Designing a minibinder against a GIY-YIG domain protein

The surface that the binder covers is built from β-strands, a neighbouring helix and the start of the target's chain. It mixes aromatic and aliphatic side chains with charged ones. The target is a GIY-YIG domain-containing protein from Candidatus Berkelbacteria bacterium RIFCSPLOWO2_01_FULL_50_28, and the sequence used may be just one domain of it.

Target sequence: MHWVYVLLGKEQRLYFGQTNNLRKRLLDHNEGKSVATKPYRPWKIVYLEGYASRLDALDREKKLKQFGQSYARLKKRIGHCLQDG

Starting binder, a helical design of 63 residues: QEKIDFDEMKESSLIVLEQYNVSDEKIKKFEKIFDKFEEEAKKGDFSFALHNLFLLIISILLQ

Backbone model:
């Protein structure tokens, strides 16, 4: 399956990604293997969507990154997690 | 075309729940609800996106 995810890091930073191996990708981010996510470790998953189609997952990831309304709606869904980070 | 893998969906949901140190009772409750969800999804004979499953996970955490 293909996973579209949102991570919450230090300073209430959000990171949007897609992967076919969620456990490994989360470990890679928390082990500092990505320049974009290294400074704001540790990261936790605060939103997750699963797709059978890779193209659908990539399209959804783009929409989440590009649309302020989708981002605002996402923040409302995970508001408790953002307040704790 | 790739198909939905319900075992992988369950495992990924448990990865999320692990981050929040939920009780064994909440894990068991999640698993019961997930198994019913899987049954109903298979009856529908449709492709299923997991985006609503995260809302179920959040509801378990808030109980």
């Amino acid at each position: 399956m293909h996973w579209v995810y949102v991570l919450l890091g230090k300073e209430q930073r959000l990171y949007f990604g897609q992967t076919n191996n969620l456990r490994k990708r989360l470990l890679d981010h928390n082990e500092g293997k990505s320049v974009a996510t290294k400074p704001y470790r540790p990261w936790k998953i605060v939103y997750l969507e699963g797709y059978a189609s890779r193209l659908d997952a990539l399209d959804r990831e783009k929409k989440l990154k590009q649309f302020g309304q989708s981002y605002a709606r996402l923040k409302k869904r995970i508001g408790h997690c953002l307040q704790d980070g | 075309q790739e198909k939905i893998d319900f075992d992988e969906m369950k495992e990924s949901s448990l990865i999320v729940l692990e981050q929040y140190n939920v009780s064994d009772e909440k894990i068991k409750k999640f698993e019961k609800i997930f198994d019913k969800f899987e049954e109903e999804a298979k009856k529908g004979d449709f492709s299923f996106a997991l985006h609503n499953l995260f809302l179920l996970i959040i509801s378990i955490l808030l109980q």

Every structure here is computed, as is every judgment that a change strengthens, weakens or preserves binding; nothing was measured. Substitutions always refer to the binder, and each mutant is built on the best design so far and compared with it. The starting design has no reliably predicted position on the target.

The first mutant, E18V/F48M, replaces an acid in helix 1 with valine and an aromatic residue in helix 3 with methionine. Neither original residue has contacts that can be trusted. The pair is expected to hurt and is dropped. The placement of the binder remains uncertain, so the structure offers no explanation.

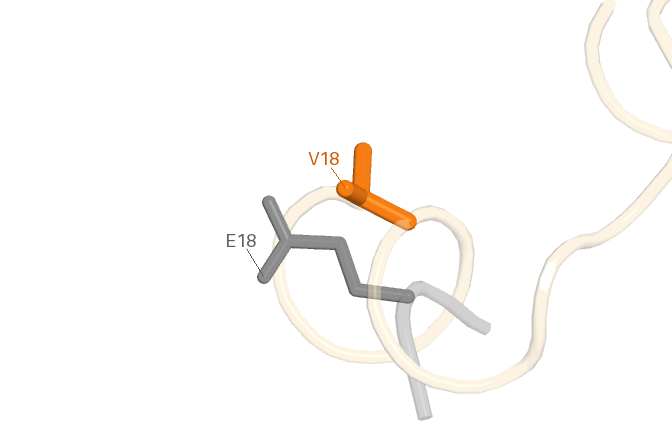
E18V, with the old binder laid onto the new pose and no target residue near enough to draw; close-ups show the old side chain in gray, the new one in orange and target residues in blue. Only one of the repeated predictions is pictured each time, with dashes for its possible hydrogen bonds; only those that persist from model to model count as bonds in the text.

K3I/Q19L puts hydrophobic side chains in place of a lysine in the opening loop and a glutamine in helix 1, again with no dependable contacts to go on. This mutant is predicted to bind more weakly, and the starting design stays. The extra hydrophobicity does not settle the binder in any one position.

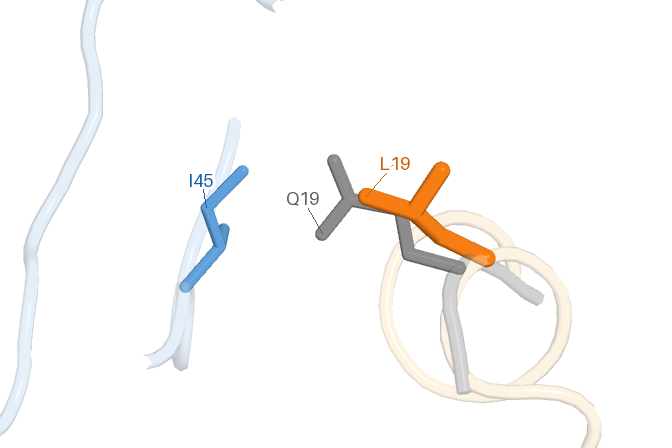
Q19L near target I45, with the old binder laid onto the new pose.

Y20H/L50P changes a tyrosine in helix 1 and a leucine in helix 3, neither with an established partner. Together they are predicted to stabilize the complex, and this becomes the best design so far. The binder now docks in a defined way. Its H20 lies against target K44 and hydrogen-bonds to the backbone of I45, while its P50 rests on target E49 and Y51. Histidine can offer a ring nitrogen to an exposed strand backbone at shorter reach than the tyrosine hydroxyl, and proline presents a compact nonpolar ring, though it often strains a helix. Either could matter, and their effects cannot be separated.

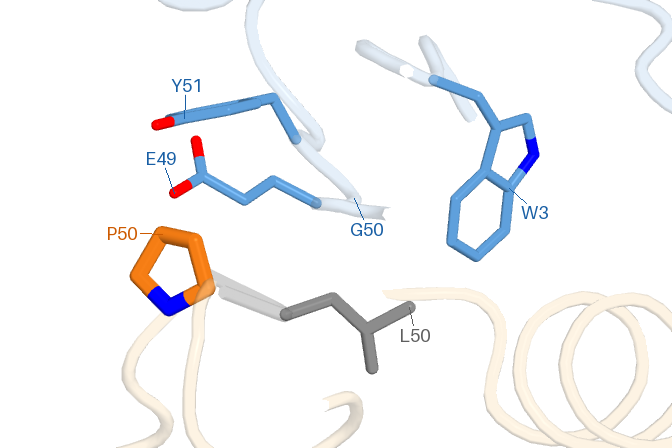
L50P with target W3, E49, G50 and Y51.

In S12A/I58V, the helix 1 serine sits against target W3, while the helix 3 isoleucine has no lasting contact with the target. The change is expected to help, and both substitutions are kept. A12 still meets W3, V58 stays out of the interface, and binder E8 gives up its hydrogen bond and packing with W3. Alanine favors a helix more than serine does and suits an aromatic neighbour, which may outweigh that loss, although V58 could also contribute from within the binder.

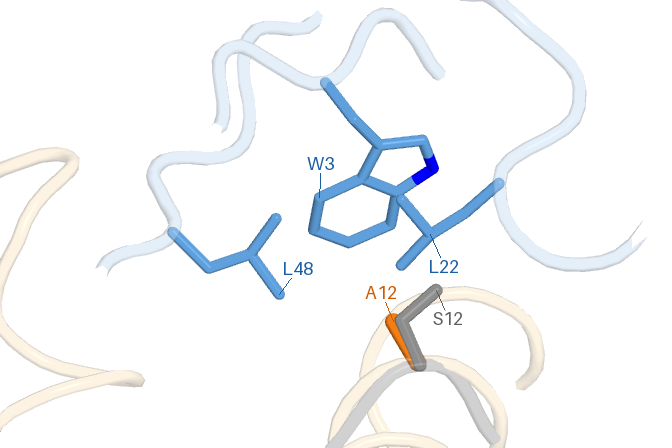
S12A with target W3, L22 and L48.

D5E/F48M lengthens a loop aspartate that leans on target M1 and replaces a phenylalanine that only grazes target G50. The predicted destabilization is large, and the mutant is discarded. The binder no longer has a reliable placement. F48M has now appeared in two unfavorable mutants, so the phenylalanine may support the binder's own fold, but both times another substitution came with it.

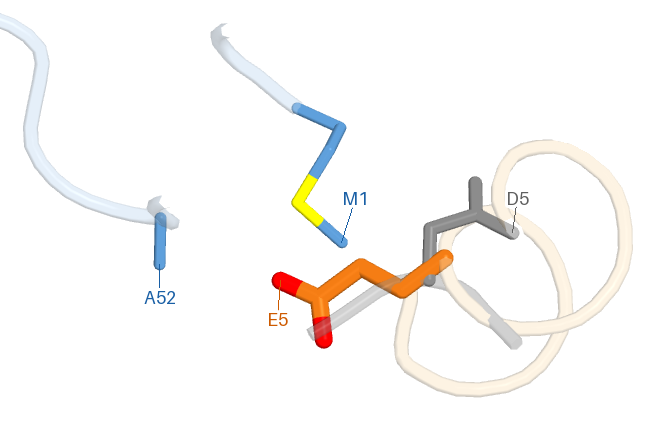
D5E with target M1 and A52.

L55R puts a positive charge on helix 3, where the leucine makes no consistent contact with the target. The mutant is predicted to bind more tightly and becomes the best design so far. The arginine finds no regular partner on the target either, so contacts do not explain the gain. One possibility is that this position is exposed and better suited to a polar side chain.

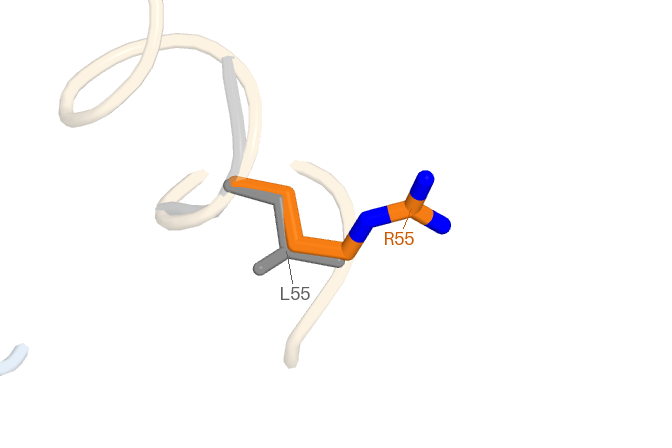
L55R, with no target residue near enough to draw.

M9I/P50Y alters two interface residues: the methionine lies on target M1 and W3, and the proline on target E49 and Y51. This is expected to hurt badly, and neither is adopted. I9 keeps the same partners, whereas Y50 touches target W3, E49 and G50 and leaves Y51. Elsewhere, binder D5 separates from target M1, L53 from W3, and F54 from V46. The bulky tyrosine may wedge the surfaces apart, though the branched isoleucine could also disturb the fit.

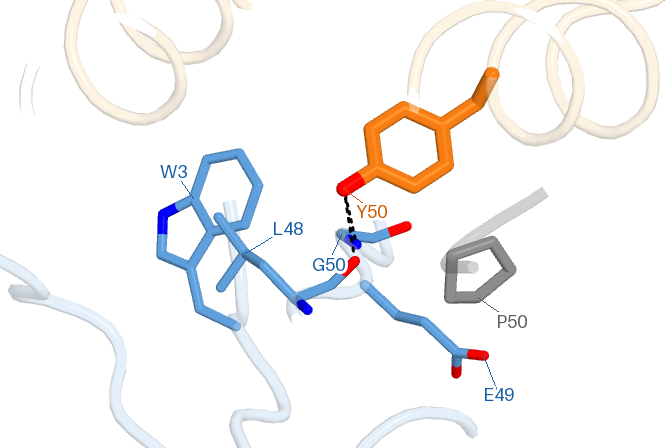
P50Y with target W3, L48, E49 and G50, the old binder laid onto the new pose.

Q19A shortens a helix 1 glutamine that packs against target L26 and K44 and hydrogen-bonds to the backbone of target W43 and I45. On its own, it is predicted to destabilize the complex, so the glutamine stays. Alanine only brushes K44 and I45 and forms neither hydrogen bond. An amide can both donate and accept hydrogen bonds, and the result suggests that this pairing with the target backbone, along with the packing around it, helps hold helix 1.

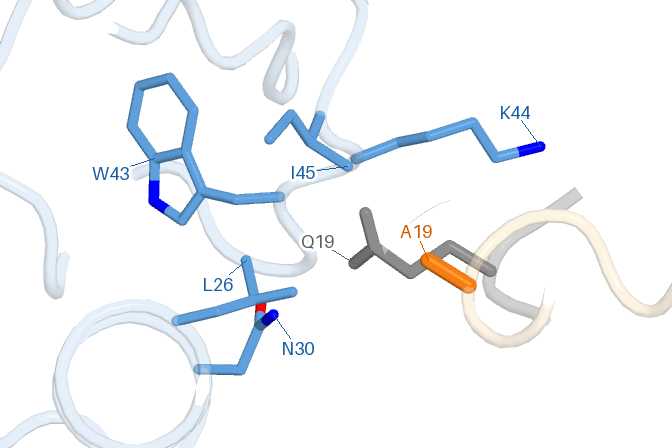
Q19A with target L26, N30, W43, K44 and I45.

Q19E/H51Y turns the same glutamine into an acid and enlarges a helix 3 histidine that lightly touches target Y47 and E49. Much weaker binding is predicted, and the pair is rejected. E19 retains the packing on L26 and K44 and the bond to I45, but loses the bond to W43. Y51 of the binder presses on target E49, which binder P50 no longer reaches. A carboxylate cannot donate a hydrogen bond to a backbone carbonyl, a plausible cost here, but the tyrosine may add to the damage by displacing P50.

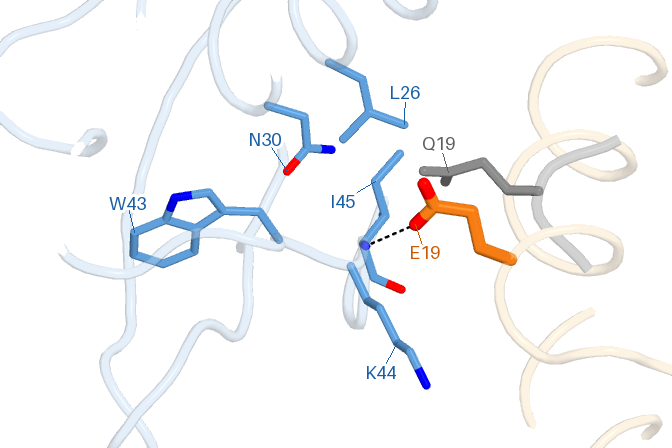
Q19E with target L26, N30, W43, K44 and I45.

E2S/K3P changes the opening loop. The glutamate lies against target A52 and S53 and hydrogen-bonds to the backbone of R54, while the lysine just skims target M1 and A52. The mutant is expected to hurt considerably and is set aside. S2 holds no stable contact, and P3 only grazes A52. Serine is probably too short to take over the glutamate's role, and proline may restrict the shape of the loop.

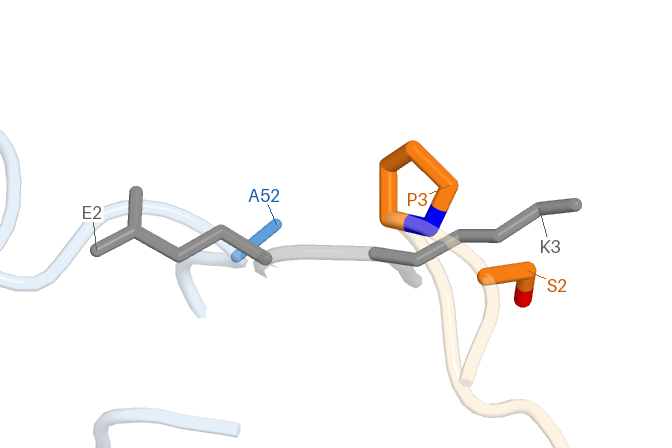
E2S/K3P beside target A52, with the old binder laid onto the new pose.

K3R/E8L keeps the charge of that lysine and replaces a helix 1 glutamate that packs on target M1 and hydrogen-bonds to its backbone. These substitutions are predicted to destabilize the complex strongly, and the best design so far is unchanged. R3 has the same faint contacts as lysine, and L8 touches M1 without the hydrogen bond. Binder D5 loses M1, and H51 takes over from P50 against target E49. The missing polar bond at the start of the target chain is a likely cause, although E8L is not tested alone.

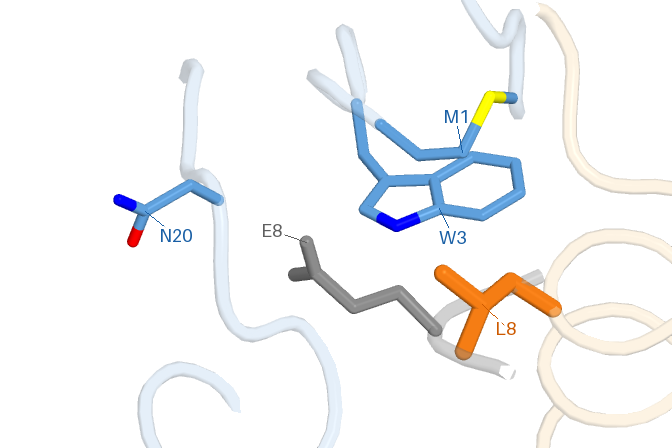
E8L with target M1, W3 and N20.

L53W enlarges a helix 3 leucine that nestles against target W3. Binding is predicted to be weaker, so leucine is retained. The new tryptophan has no persistent contact with the target. It is probably too large for the space beside W3 and points elsewhere, so that a bigger hydrophobic side chain ends up covering less of the target.

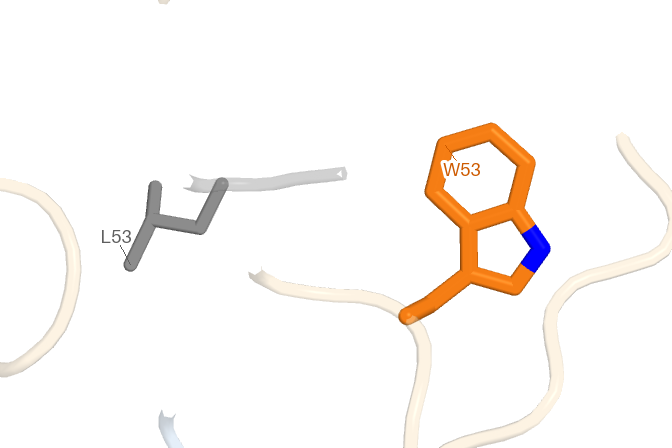
L53W, with the old binder laid onto the new pose and no target residue near enough to draw.

E11L removes the helix 1 glutamate that forms a salt bridge with target R23. This single substitution is expected to hurt severely and is not kept. The mutant has no dependable docked position. Leucine cannot balance the arginine's charge, which suggests that the salt bridge helps set where the helix lies.

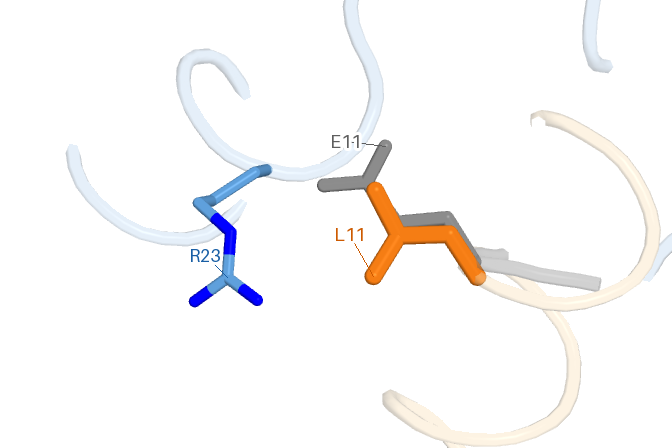
E11L with target R23.

E2S/Q19S puts serine at two polar contact points, the glutamate beside target A52 to R54 and the glutamine that bonds to the backbone of target W43 and I45. The mutant is predicted to bind more weakly and goes no further. S2 again loses hold of the target, and S19 keeps K44 and the bond to I45 but reaches neither L26 nor W43. The binder shifts, bringing its I15 onto target L22 while its D5 leaves M1 and its M9 leaves M1 and W3. The shorter side chains may be unable to hold both ends of the interface at once.

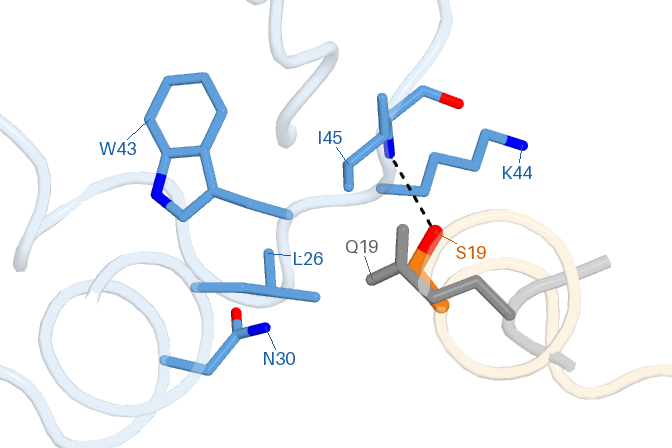
Q19S from the E2S/Q19S mutant, with target L26, N30, W43, K44 and I45.

K3P/Q19S combines the same glutamine substitution with proline in place of the lysine that skims target M1 and A52. A large destabilization is predicted, and this pair is also dropped. S19 behaves as before, and P3 makes no lasting contact. The binder again shifts to put I15 on target L22, while its E2 loses target S53 and its D5 and M9 lose M1. Both mutants carrying K3P fare much worse in the predictions, whereas E2S/Q19S suffers less. That points toward a cost for proline in this loop without isolating it.

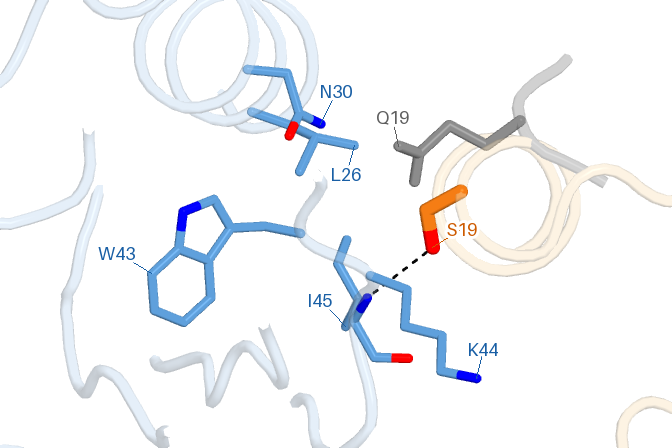
Q19S from the K3P/Q19S mutant, with target L26, N30, W43, K44 and I45.

E18Y/F54W replaces a helix 1 glutamate that barely reaches target R23 and a helix 3 phenylalanine that lies across target V46, Y47 and L48. The pair is expected to help and becomes the best design so far. Y18 has no regular contact with the target, while W54 covers the same stretch of strand as the phenylalanine did. The broader indole ring may fill this hydrophobic patch better, but an indirect contribution from Y18 cannot be excluded.

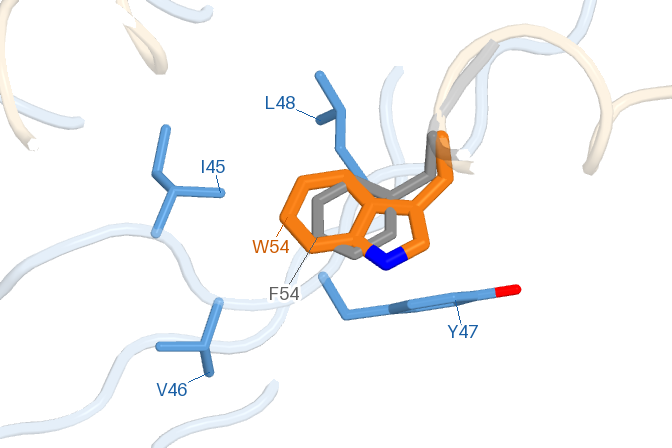
F54W with target I45, V46, Y47 and L48.

Q19N/L62R shortens the backbone-bonding glutamine by one methylene and changes a leucine at the end of helix 3 that has no steady partner on the target. Tighter binding is predicted, and both are carried forward. N19 keeps the hydrogen bonds to target W43 and I45 and the contact with L26, though not with K44, and R62 just reaches target H80. Binder I15 gains target L22, P50 gains M1, and H51 gains target Y51. Binder E8, which had regained its hydrogen bond and packing with W3, loses them. Unlike alanine, serine or glutamate, asparagine preserves the amide, and its shorter reach may draw the helix closer. Some of the gain may instead belong to R62.

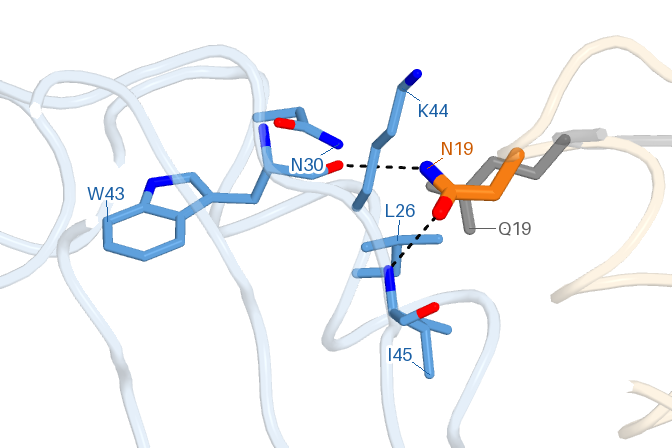
Q19N with target L26, N30, W43, K44 and I45.

V16I/W54F adds a methyl group to a helix 1 valine that rests on target I45, and returns the tryptophan on target V46, Y47 and L48 to phenylalanine. This mutant is predicted to bind far more weakly and is not adopted. Its position on the target becomes uncertain. Phenylalanine at 54 allowed a defined complex in earlier designs, so crowding by isoleucine is a reasonable suspect, possibly compounded by the loss of the larger ring.

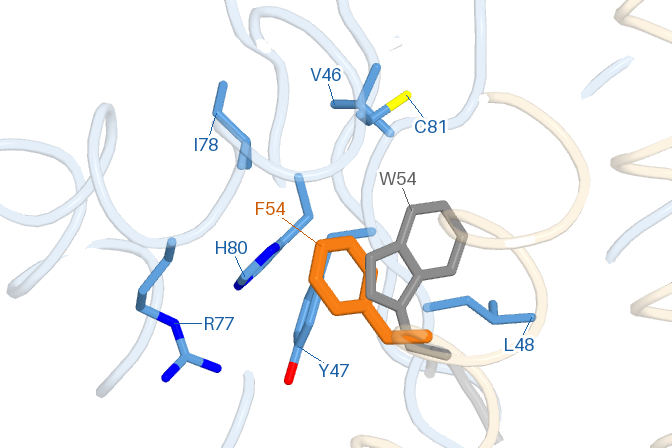
W54F with target V46, Y47, L48, R77, I78, H80 and C81, the mutant laid onto the earlier design's pose.

The best design overall is the one reached with Q19N/L62R, which carries S12A/E18Y/Q19N/Y20H/L50P/F54W/L55R/I58V/L62R relative to the start. It is predicted to bind far more tightly than the starting design, and its interface is modelled with confidence.

Final binder: QEKIDFDEMKEASLIVLYNHNVSDEKIKKFEKIFDKFEEEAKKGDFSFAPHNLWRLIVSILRQ

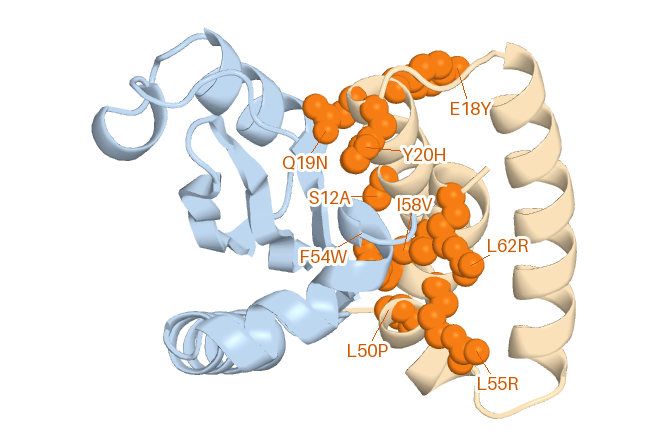
The final complex, with the target in pale blue, the binder in pale orange and the side chains that differ from the start as orange spheres.

Against this target, the predictions favor a closely fitted nonpolar centre held by specific polar contacts. The exposed backbone of target W43 and I45 is best met by an amide at binder position 19, with H20 also bonding to I45. Target R23 calls for an acid at position 11, and E8 supplies a hydrogen bond to the backbone of target M1. Around target W3, the favored set is M9, a small A12 and a medium-sized L53. Binder I15 covers target L22 and R23, V16 meets I45, and a large aromatic at 54 spans V46 to L48, with compact P50 and H51 beside target G50 and Y51. Arginine is favored over leucine at 55, away from the interface.

The clearest things to avoid, each tested alone, are leucine at 11, alanine at 19 and tryptophan at 53. With less certainty, because they were tested in pairs, the predictions also discourage extra bulk at 16, 50 and 51, serine or glutamate at 19, giving up E2, D5, E8 or F48, and proline at position 3 of the opening loop.